How does a small protein hold on to a surface that is both oily and charged? Our site, on the large ribosomal subunit protein uL10 from Bacteria candidate phyla, mixes helices rich in leucine and valine with acidic loops and basic side chains. A binder must cover the hydrocarbon without stranding the charges, and ours has 64 residues and two helices to do it with. The structures and binding changes we discuss are all computed, and none is measured.

Here is the target: MAKTRQQKEQDLQELVDRLKDAKSVVLADYRGTTVKEIDSFRRALGNEAVTSKVYKISLIKKAFEANGIDASSLDYKTPVILSVSQDDEVAPARIAKNISKDVKTISILSGVLDGQFASREQVLALADLPSKDELRAKVVGTINAPVSGFVNVLAGNLRGLINVLQAASQK

And here is the starting binder, the current lead as we begin: NALGFWLIYQYGKMAIRLIEEIEEEARKRGMTEDQKRKYEELKEQVVKVTIKEMEKLRRKLLNQ

Predicted structure:
């Protein structure tokens, strides 16, 4: 049954609110993905408090525009699965990238980070950031210790990420 | 190139926020002045390391 205007407006407002304080969002193509595979993807996301829902691109464009997010690159022809985290900058990207390795019909299209549009390339790079749990442990461990250990871990993580990006660009 | 600089910036922002989250949790239990100073020092080091790694990347790219 087609939705009423009031229902469509409520769906839009819900998405606008969901995106307003989101730390990260990933948009992915899921065409050809089985119900079992989608359920597995949703469970992986849910285990890290990432919510996921399919939206028509027209609704996503309106919601992006309402939140001041650049919607000009949203030129997809089909509904899109949209994964949102309120708490983690990386989890939607990491989970989508990891699952796309095994489920080829799930493909990252783009994302949003801190209210700013992120290209597919940026989302893929974001997915490779070290886990927040590892960094959190290092911060906590450094409160009563010299900062040199923290500095070395931070610098090493950044160099490792850059080396991976440079190797990938050179093939 | 722009991707590498963008990624360093995003990682630095994430690290700052993480330190602030941990600091906020610690504030609820009470912090010594030494602990308050340490949290500020950690945030300062994130900025310094981020800038240093961006500069290294810039030099590496100019050398190519």
């Amino acid at each position: 049954m087609a939705k009423t205007r009031q229902q469509k407006e409520q769906d839009l407002q819900e998405l606008v609110d969901r995106l307003k304080d989101a730390k990260s969002v990933v948009l992915a193509d899921y065409r050809g993905t089985t119900v079992k595979e989608i359920d597995s993807f949703r469970r992986a996301l849910g285990n890290e408090a990432v919510t996921s829902k399919v939206y028509k691109i027209s609704l996503i464009k309106k919601a992006f525009e309402a939140n001041g997010i650049d919607a000009s690159s949203l030129d997809y022809k089909t509904p899109v699965i949209l994964s949102v985290s309120q708490d983690d900058e990386v989890a939607p990207a990491r989970i989508a990238k990891n699952i796309s390795k095994d489920v080829k019909t799930i493909s990252i299209l783009s994302g949003v980070l801190d209210g700013q549009f992120a290209s597919r390339e940026q989302v893929l790079a974001l997915a490779d950031l070290p886990s927040k749990d590892e960094l959190r442990a290092k911060v906590v461990g450094t409160i009563n210790a010299p900062v040199s250990g923290f500095v070395n871990v931070l610098a090493g993580n950044l160099r490792g990420l850059i080396n991976v990006l440079q190797a990938a660009s050179q093939k | 190139n722009a991707l590498g600089f963008w990624l360093i910036y995003q990682y630095g922002k994430m690290a700052i926020r993480l330190i602030e989250e941990i600091e906020e949790e610690a504030r609820k239990r009470g912090m010594t002045e030494d602990q308050k100073r340490k949290y500020e020092e950690l945030k300062e080091q994130v900025v310094k390391v981020t800038i240093k790694e961006m500069e290294k990347l810039r030099r590496k790219l100019l050398n190519q």

## Variant 1: Glu53Ala

Glu53Ala probably leaves the binder holding the target about as tightly, by prediction. On the binder's second helix, Glu53 rests against target Leu158 and forms a salt bridge with Arg159. Alanine keeps only the leucine contact, so the bridge seems dispensable. We keep the starting design.

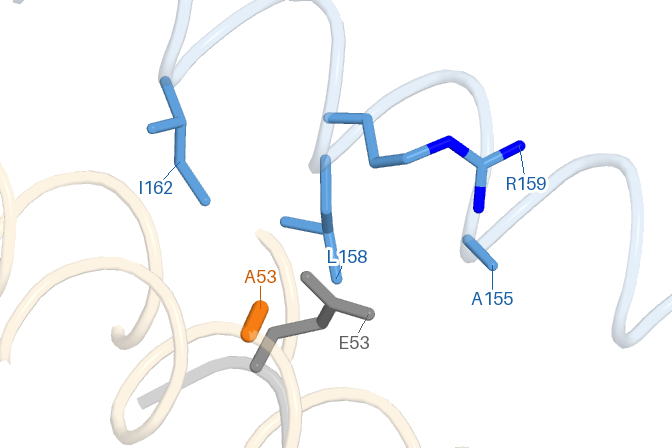
Glu53Ala near target Leu158 and Arg159, with the old side chain gray, the new one orange and target residues blue. Here and below, any dashes link polar atoms that lie close in one sampled model; a bond that most other predictions lack is treated as absent in the text.

## Variant 2: Glu25Ile

For Glu25Ile, predicted binding heads sharply downward. Glu25, on the first helix, only grazes target Arg136, which hardly explains so large a loss. The variant cannot be placed reliably on the target, and we drop it.

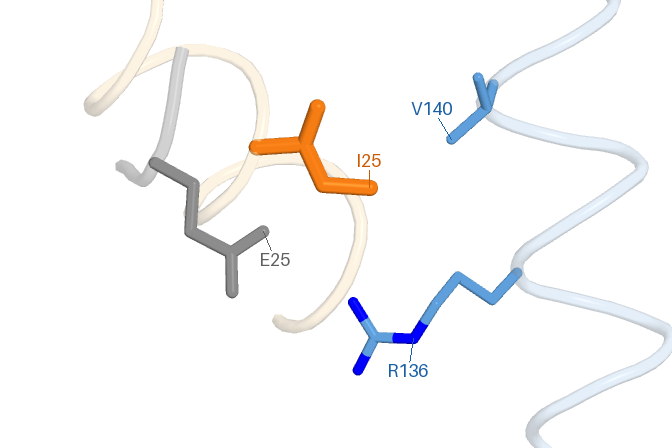
Glu25Ile, laid onto the earlier pose, near target Arg136 and Val140.

## Variant 3: Leu18Phe/Glu21Pro/Glu41Met

The Leu18Phe/Glu21Pro/Glu41Met variant's computed affinity falls steeply. In the current lead, Leu18 meets target Leu135 and Arg136, Glu21 pairs with Lys23 and Arg136, and Glu41 touches Val147. No dependable complex emerges. A helix-breaking proline is a natural suspect, though it is not tested alone.

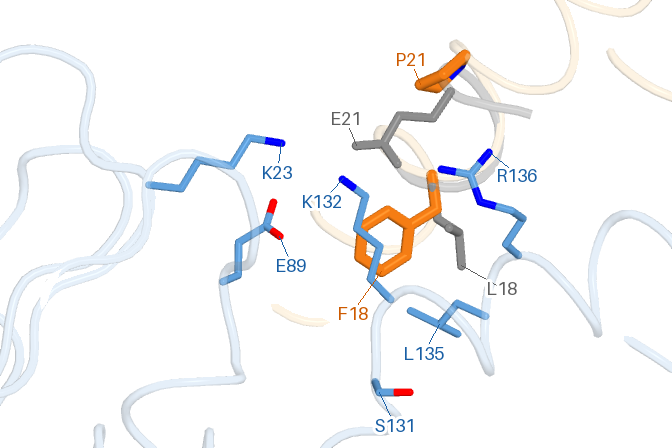
Leu18Phe and Glu21Pro near target Lys23, Leu135 and Arg136.

## Variant 4: Leu3Tyr/Ile8Met/Arg17Asn

Leu3Tyr/Ile8Met/Arg17Asn registers as far down in predicted affinity. Along the first helix, Leu3 nestles against target Ala125 and Leu165, Ile8 covers Leu158 and Ile162, and Arg17 bridges to Glu89 and Asp114. Shape and charge change together, and with the placement uncertain we cannot divide the blame.

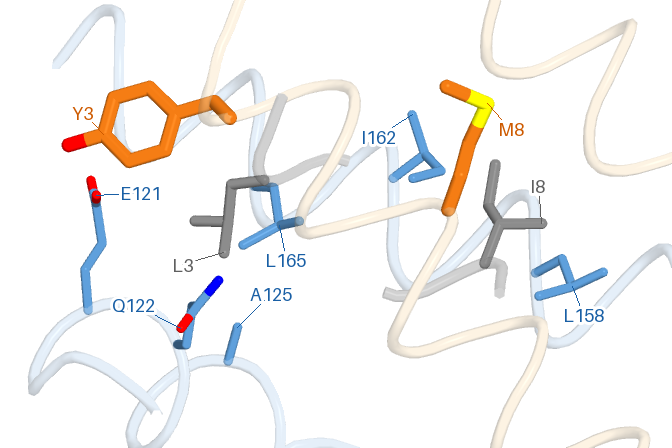
Leu3Tyr and Ile8Met, laid onto the earlier pose, near target Ala125, Leu158, Ile162 and Leu165.

## Variant 5: Leu3Phe/Arg17Lys/Leu42Arg

What Leu3Phe/Arg17Lys/Leu42Arg does to modelled binding is reduce it greatly. Position 17 stays positive and position 3 stays oily, but arginine replaces a leucine lying against target Thr142, Val147 and Phe150. Burying a charge there could be costly, although we have no trustworthy structure to inspect.

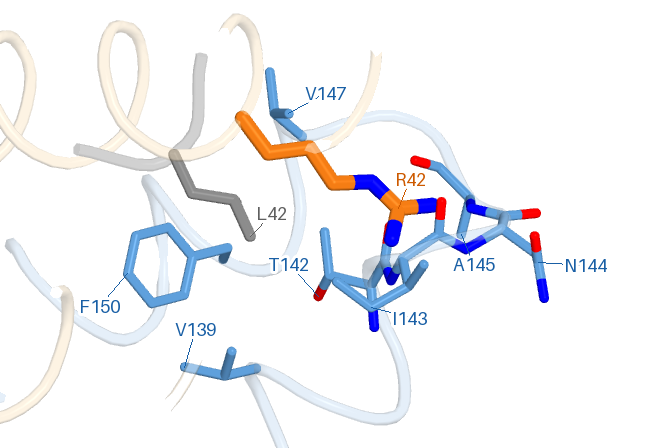
Leu42Arg, laid onto the earlier pose, near target Thr142, Val147 and Phe150.

## Variant 6: Leu18Lys/Glu25Gln/Tyr39Lys

With Leu18Lys/Glu25Gln/Tyr39Lys, expected binding is much diminished. Lysines replace the side chains covering target Leu135 and Ile143, and an acid near Arg136 disappears. The binding mode is unresolved, but extra positive charge plausibly sits badly on this oily, partly basic stretch.

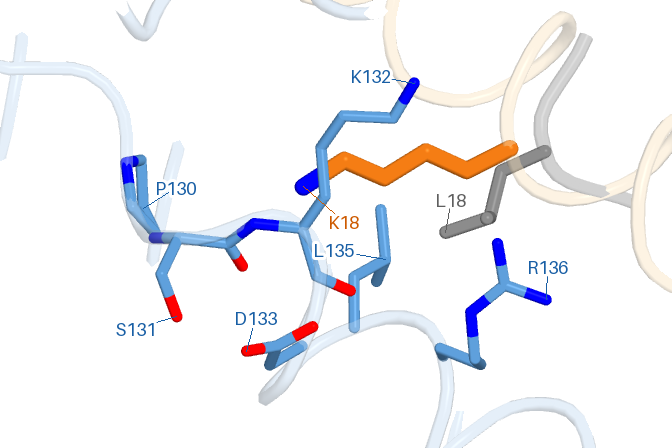
Leu18Lys, laid onto the earlier pose, near target Lys132, Leu135 and Arg136.

## Variant 7: Leu3His/Leu18Val/Glu41Asn

Leu3His/Leu18Val/Glu41Asn is predicted to leave the binder gripping less tightly. His3 retains target Glu121 but gives up Gln122, Ala125 and Leu165. Val18 keeps leucine's partners, while Asn41 just brushes Val147. Thinner nonpolar contact may account for the decline, and the current lead stands.

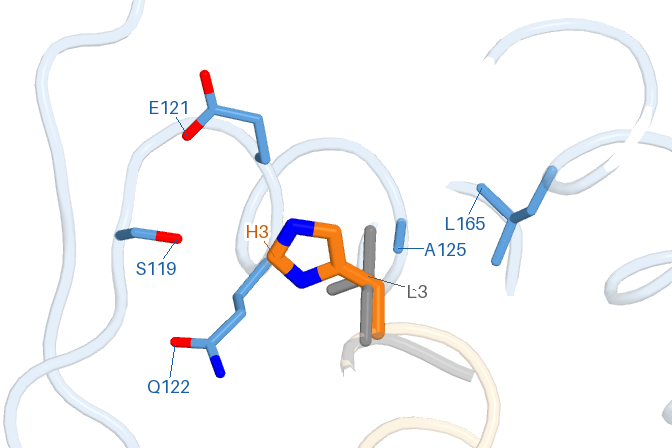
Leu3His near target Glu121, Gln122, Ala125 and Leu165.

## Variant 8: Leu7Ile/Arg17Glu/Leu42Lys

For Leu7Ile/Arg17Glu/Leu42Lys, the computed direction is steeply downward. The binder shifts, and position 7 exchanges target Ala125, Leu129 and Leu165 for Gln122 and Leu126. Glu17 pairs with Lys132 in place of the two acids, and Lys42 loses the patch around Phe150. The new salt bridge apparently cannot compensate.

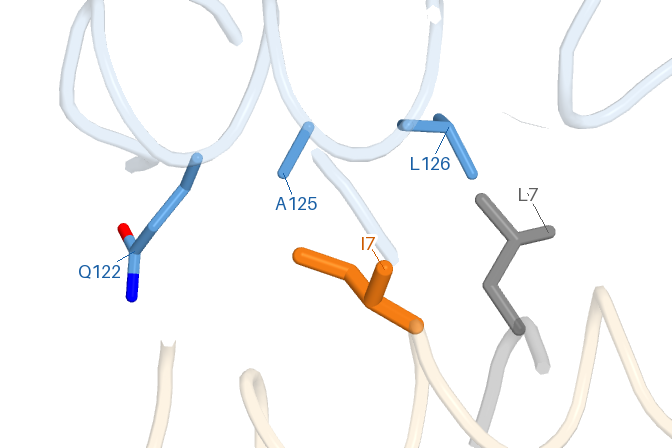
Leu7Ile near target Gln122, Ala125 and Leu126, with the old binder laid onto the new pose.

## Variant 9: Arg17Trp/Ile22Gln/Lys60Phe

Predicted affinity drops heavily in the Arg17Trp/Ile22Gln/Lys60Phe variant. Trp17 lies against target Lys23, Asp87 and Lys132, without arginine's salt bridges. Gln22 brings a polar amide to Val139 and Val140, and Phe60 touches Gln166 but cannot hydrogen bond to it. All three still make contact, seemingly with less suitable chemistry.

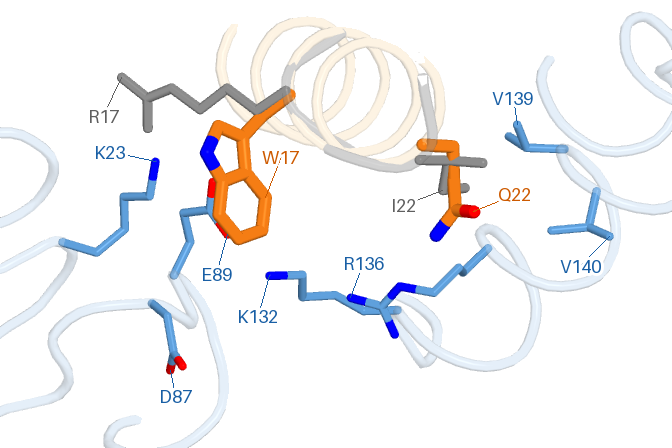
Arg17Trp and Ile22Gln near target Lys23, Asp87, Lys132, Val139 and Val140.

## Variant 10: Trp6Ile/Tyr39Phe/Lys56Ala

Trp6Ile/Tyr39Phe/Lys56Ala comes back far down in modelled affinity. Trp6 spans target Leu113 and Gln122, whereas isoleucine meets only Gln116, and neighbouring binder Leu7 loses Ala125 and Leu129. Phe39 keeps Ile143, and Ala56 removes a positive charge near Arg159. The loosened first helix looks the likeliest cause.

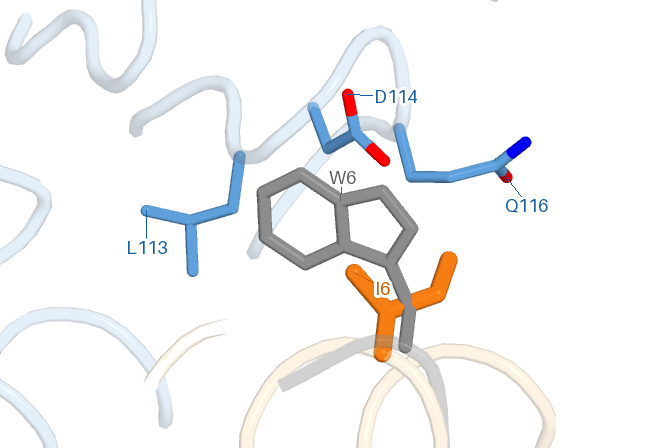
Trp6Ile near target Leu113 and Gln116, with the old binder laid onto the new pose.

## Variant 11: Arg17Asp

The effect of Arg17Asp on predicted binding is to cut it severely. This lone replacement puts a short acid where arginine pairs with target Glu89 and Asp114. No convincing complex forms, so repulsion remains an inference, but the cost belongs to this position.

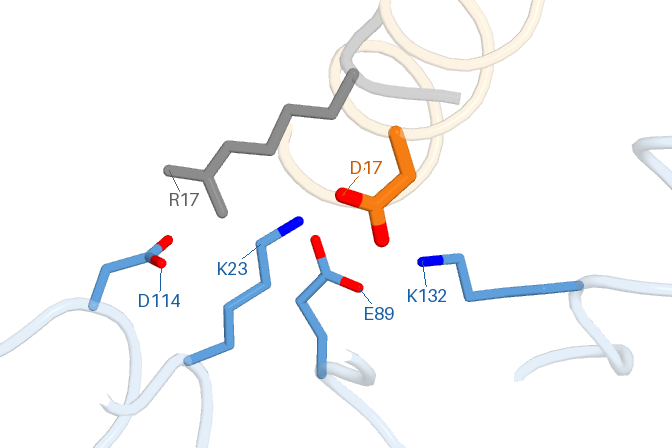
Arg17Asp, laid onto the earlier pose, near target Glu89 and Asp114.

## Variant 12: Ile22Ser/Gln35Arg/Glu41Gly

In Ile22Ser/Gln35Arg/Glu41Gly, computed binding is diminished. Ser22 scarcely reaches target Val139 and Val140, which isoleucine covers, and Gly41 lets go of Val147. Arg35 gains firmer contact with Ile143 and a hydrogen bond to Asn144, apparently too little in return. We still hold the starting design.

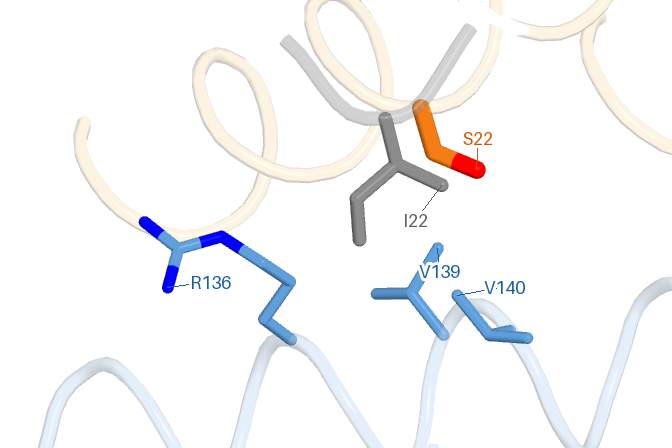
Ile22Ser near target Arg136, Val139 and Val140.

## Variant 13: Trp6Phe/Tyr11Leu/Lys38Ile

By prediction, Trp6Phe/Tyr11Leu/Lys38Ile leaves the binder attached far less tightly. The binder sits differently, though Phe6 keeps tryptophan's partners. Leu11 retains target Leu129 and Pro130 but loses Leu135, Leu154, Leu158 and a hydrogen bond to Asn157. Ile38 gives up Ile143 and a hydrogen bond to the Ala145 backbone. Reach may matter at both positions.

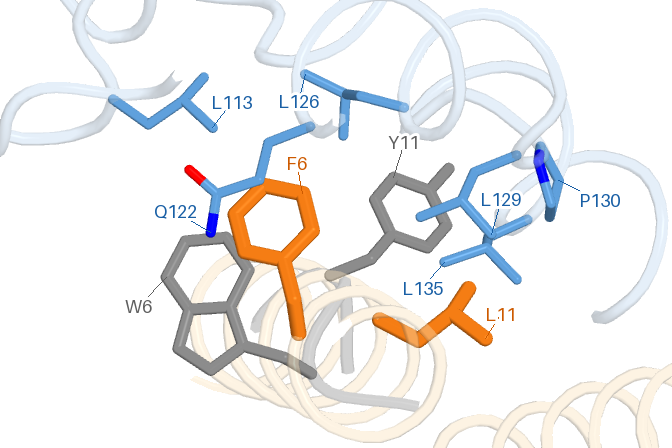
Tyr11Leu and Trp6Phe near target Leu113, Gln122, Leu129 and Pro130, with the old binder laid onto the new pose.

## Variant 14: Arg17Tyr/Glu21Lys/Lys60Ala

Arg17Tyr/Glu21Lys/Lys60Ala sends expected binding sharply downward. The replacements remove the partners of target Glu89, Asp114 and Gln166, and put lysine where glutamate pairs with Lys23 and Arg136. Mismatched charge is a reasonable guess, given no reliable arrangement to examine.

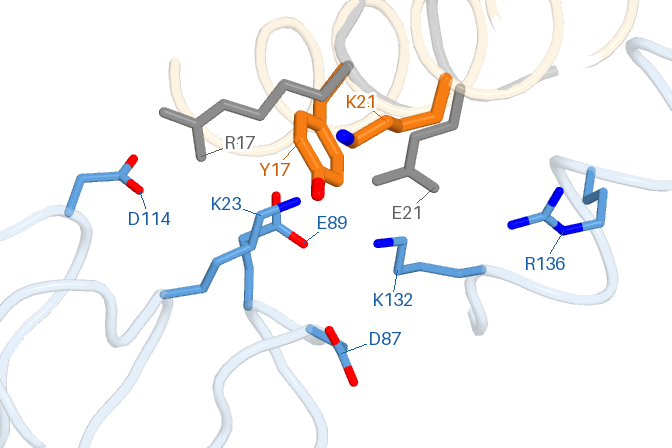
Arg17Tyr and Glu21Lys, laid onto the earlier pose, near target Lys23, Glu89, Asp114 and Arg136.

## Variant 15: Trp6Ser/Ile8Tyr/Lys13Arg

The Trp6Ser/Ile8Tyr/Lys13Arg variant's modelled affinity decreases greatly. Serine removes the ring covering target Leu113, tyrosine adds bulk by Leu158 and Ile162, and arginine conserves the charge facing Asp114. The size changes seem more suspect, but the complex is too uncertain to say.

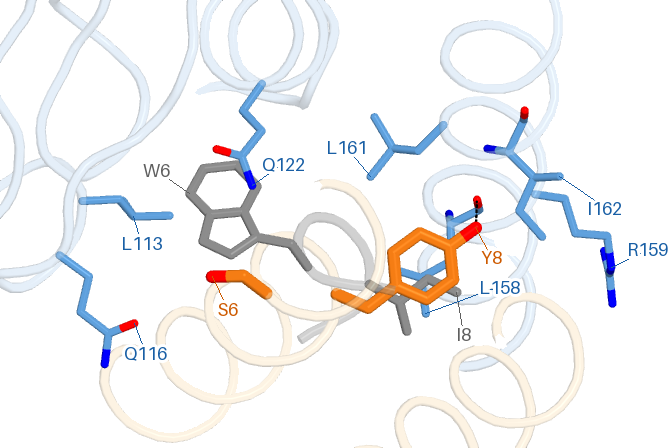
Ile8Tyr and Trp6Ser near target Leu113, Gln122, Leu158 and Ile162.

## Variant 16: Leu18Trp/Lys52Arg/Lys56Glu

Leu18Trp/Lys52Arg/Lys56Glu registers as up in predicted affinity. Where leucine meets target Leu135 and Arg136, Trp18 spreads over Val90, Ser131, Lys132 and Leu135, and hydrogen bonds to Glu89. A broad ring with an NH donor suits such mixed surroundings. Glu56 removes a positive charge near target Arg159, while Arg52 brings one close, and binder Tyr11 loses its bond to Asn157. Tryptophan is the appealing explanation, though it is not isolated. All three replacements enter the current lead.

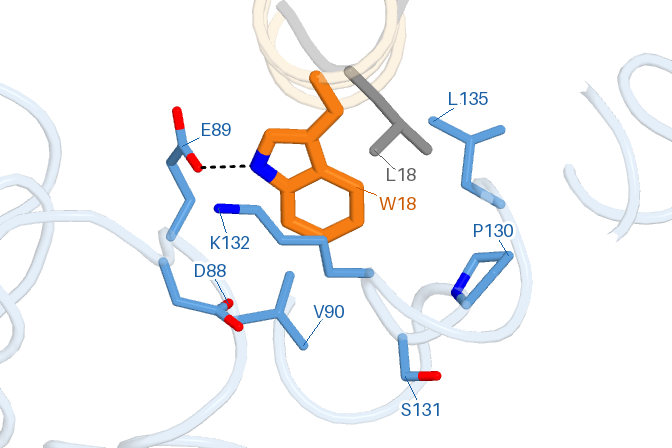
Leu18Trp near target Glu89, Val90, Ser131, Lys132 and Leu135.

## Variant 17: Leu7Ala/Glu25Pro/Val49Ala

Relative to the current lead, Leu7Ala/Glu25Pro/Val49Ala greatly reduces computed binding. Ala7 keeps target Leu161 but loses Ala125 and Leu129, and Ala49 trades Val151 and Ala155 for Leu154. Pro25 removes the salt bridge that glutamate now makes with Arg136, and may distort the helix. We carry none forward.

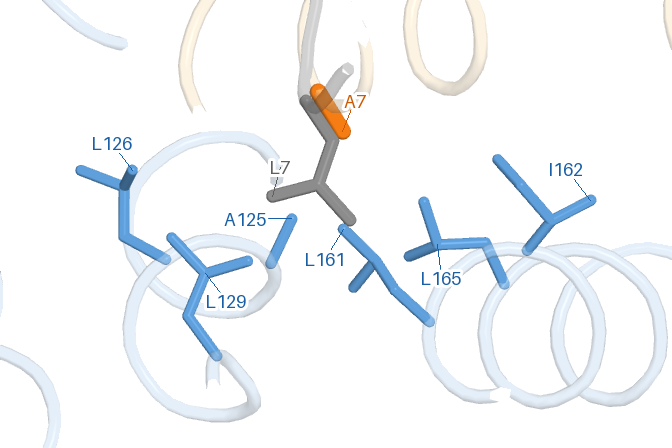
Leu7Ala near target Ala125, Leu129 and Leu161.

## Variant 18: Met14Ile

With Met14Ile, predicted binding is enhanced. Methionine, on the first helix, touches target Glu89, Val90 and Leu129, while isoleucine keeps only Glu89. Binder Leu3 gains Ala125, and Lys13 loses its bridge to Asp114. These contacts do not explain the improvement, though a less flexible side chain might help. This becomes the current lead.

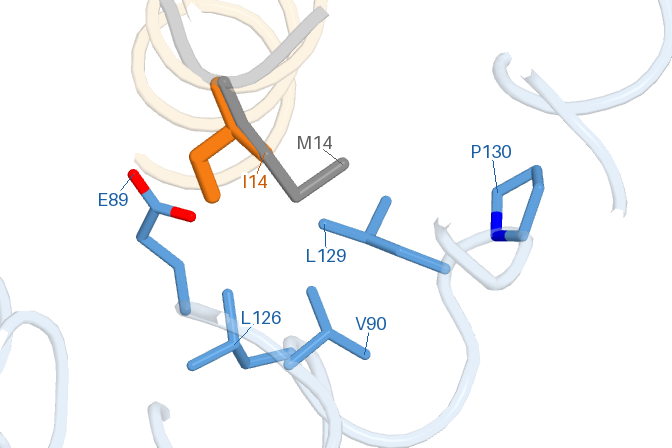
Met14Ile near target Glu89, Val90 and Leu129.

## What this target wants

The best design overall carries Met14Ile/Leu18Trp/Lys52Arg/Lys56Glu, and is predicted to bind far better than the start, with a confidently modelled interface.

Its sequence is: NALGFWLIYQYGKIAIRWIEEIEEEARKRGMTEDQKRKYEELKEQVVKVTIREMEELRRKLLNQ

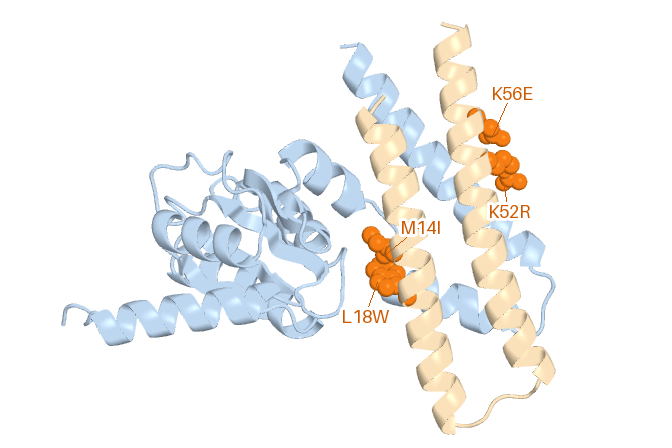
The final complex, with the target pale blue, the binder pale orange and the changed side chains as orange spheres.

The predictions favor a long nonpolar face, although most positions are tested only in combination. On the binder's first helix, that means aliphatic residues at 3, 7 and 8 against target Ala125, Leu129 and the stretch from Leu158 to Leu165, supported by the large rings of Trp6 and Tyr11. Isoleucine is preferred to methionine at 14, tryptophan fits between target Glu89 and Leu135 at 18, and Ile22 covers Val139. On the second helix, Tyr39, Leu42, Val46 and Val49 follow the target from Ile143 to Ala155.

Around that face, the predictions favor binder Arg17 beside target Glu89, and glutamates at 21 and 25 facing Lys132 and Arg136, while the salt bridge from 53 appears optional. They argue against aspartate at 17 and isoleucine at 25 and, more tentatively, against helical prolines, charges in the oily patches and shrinking the side chains that cover them.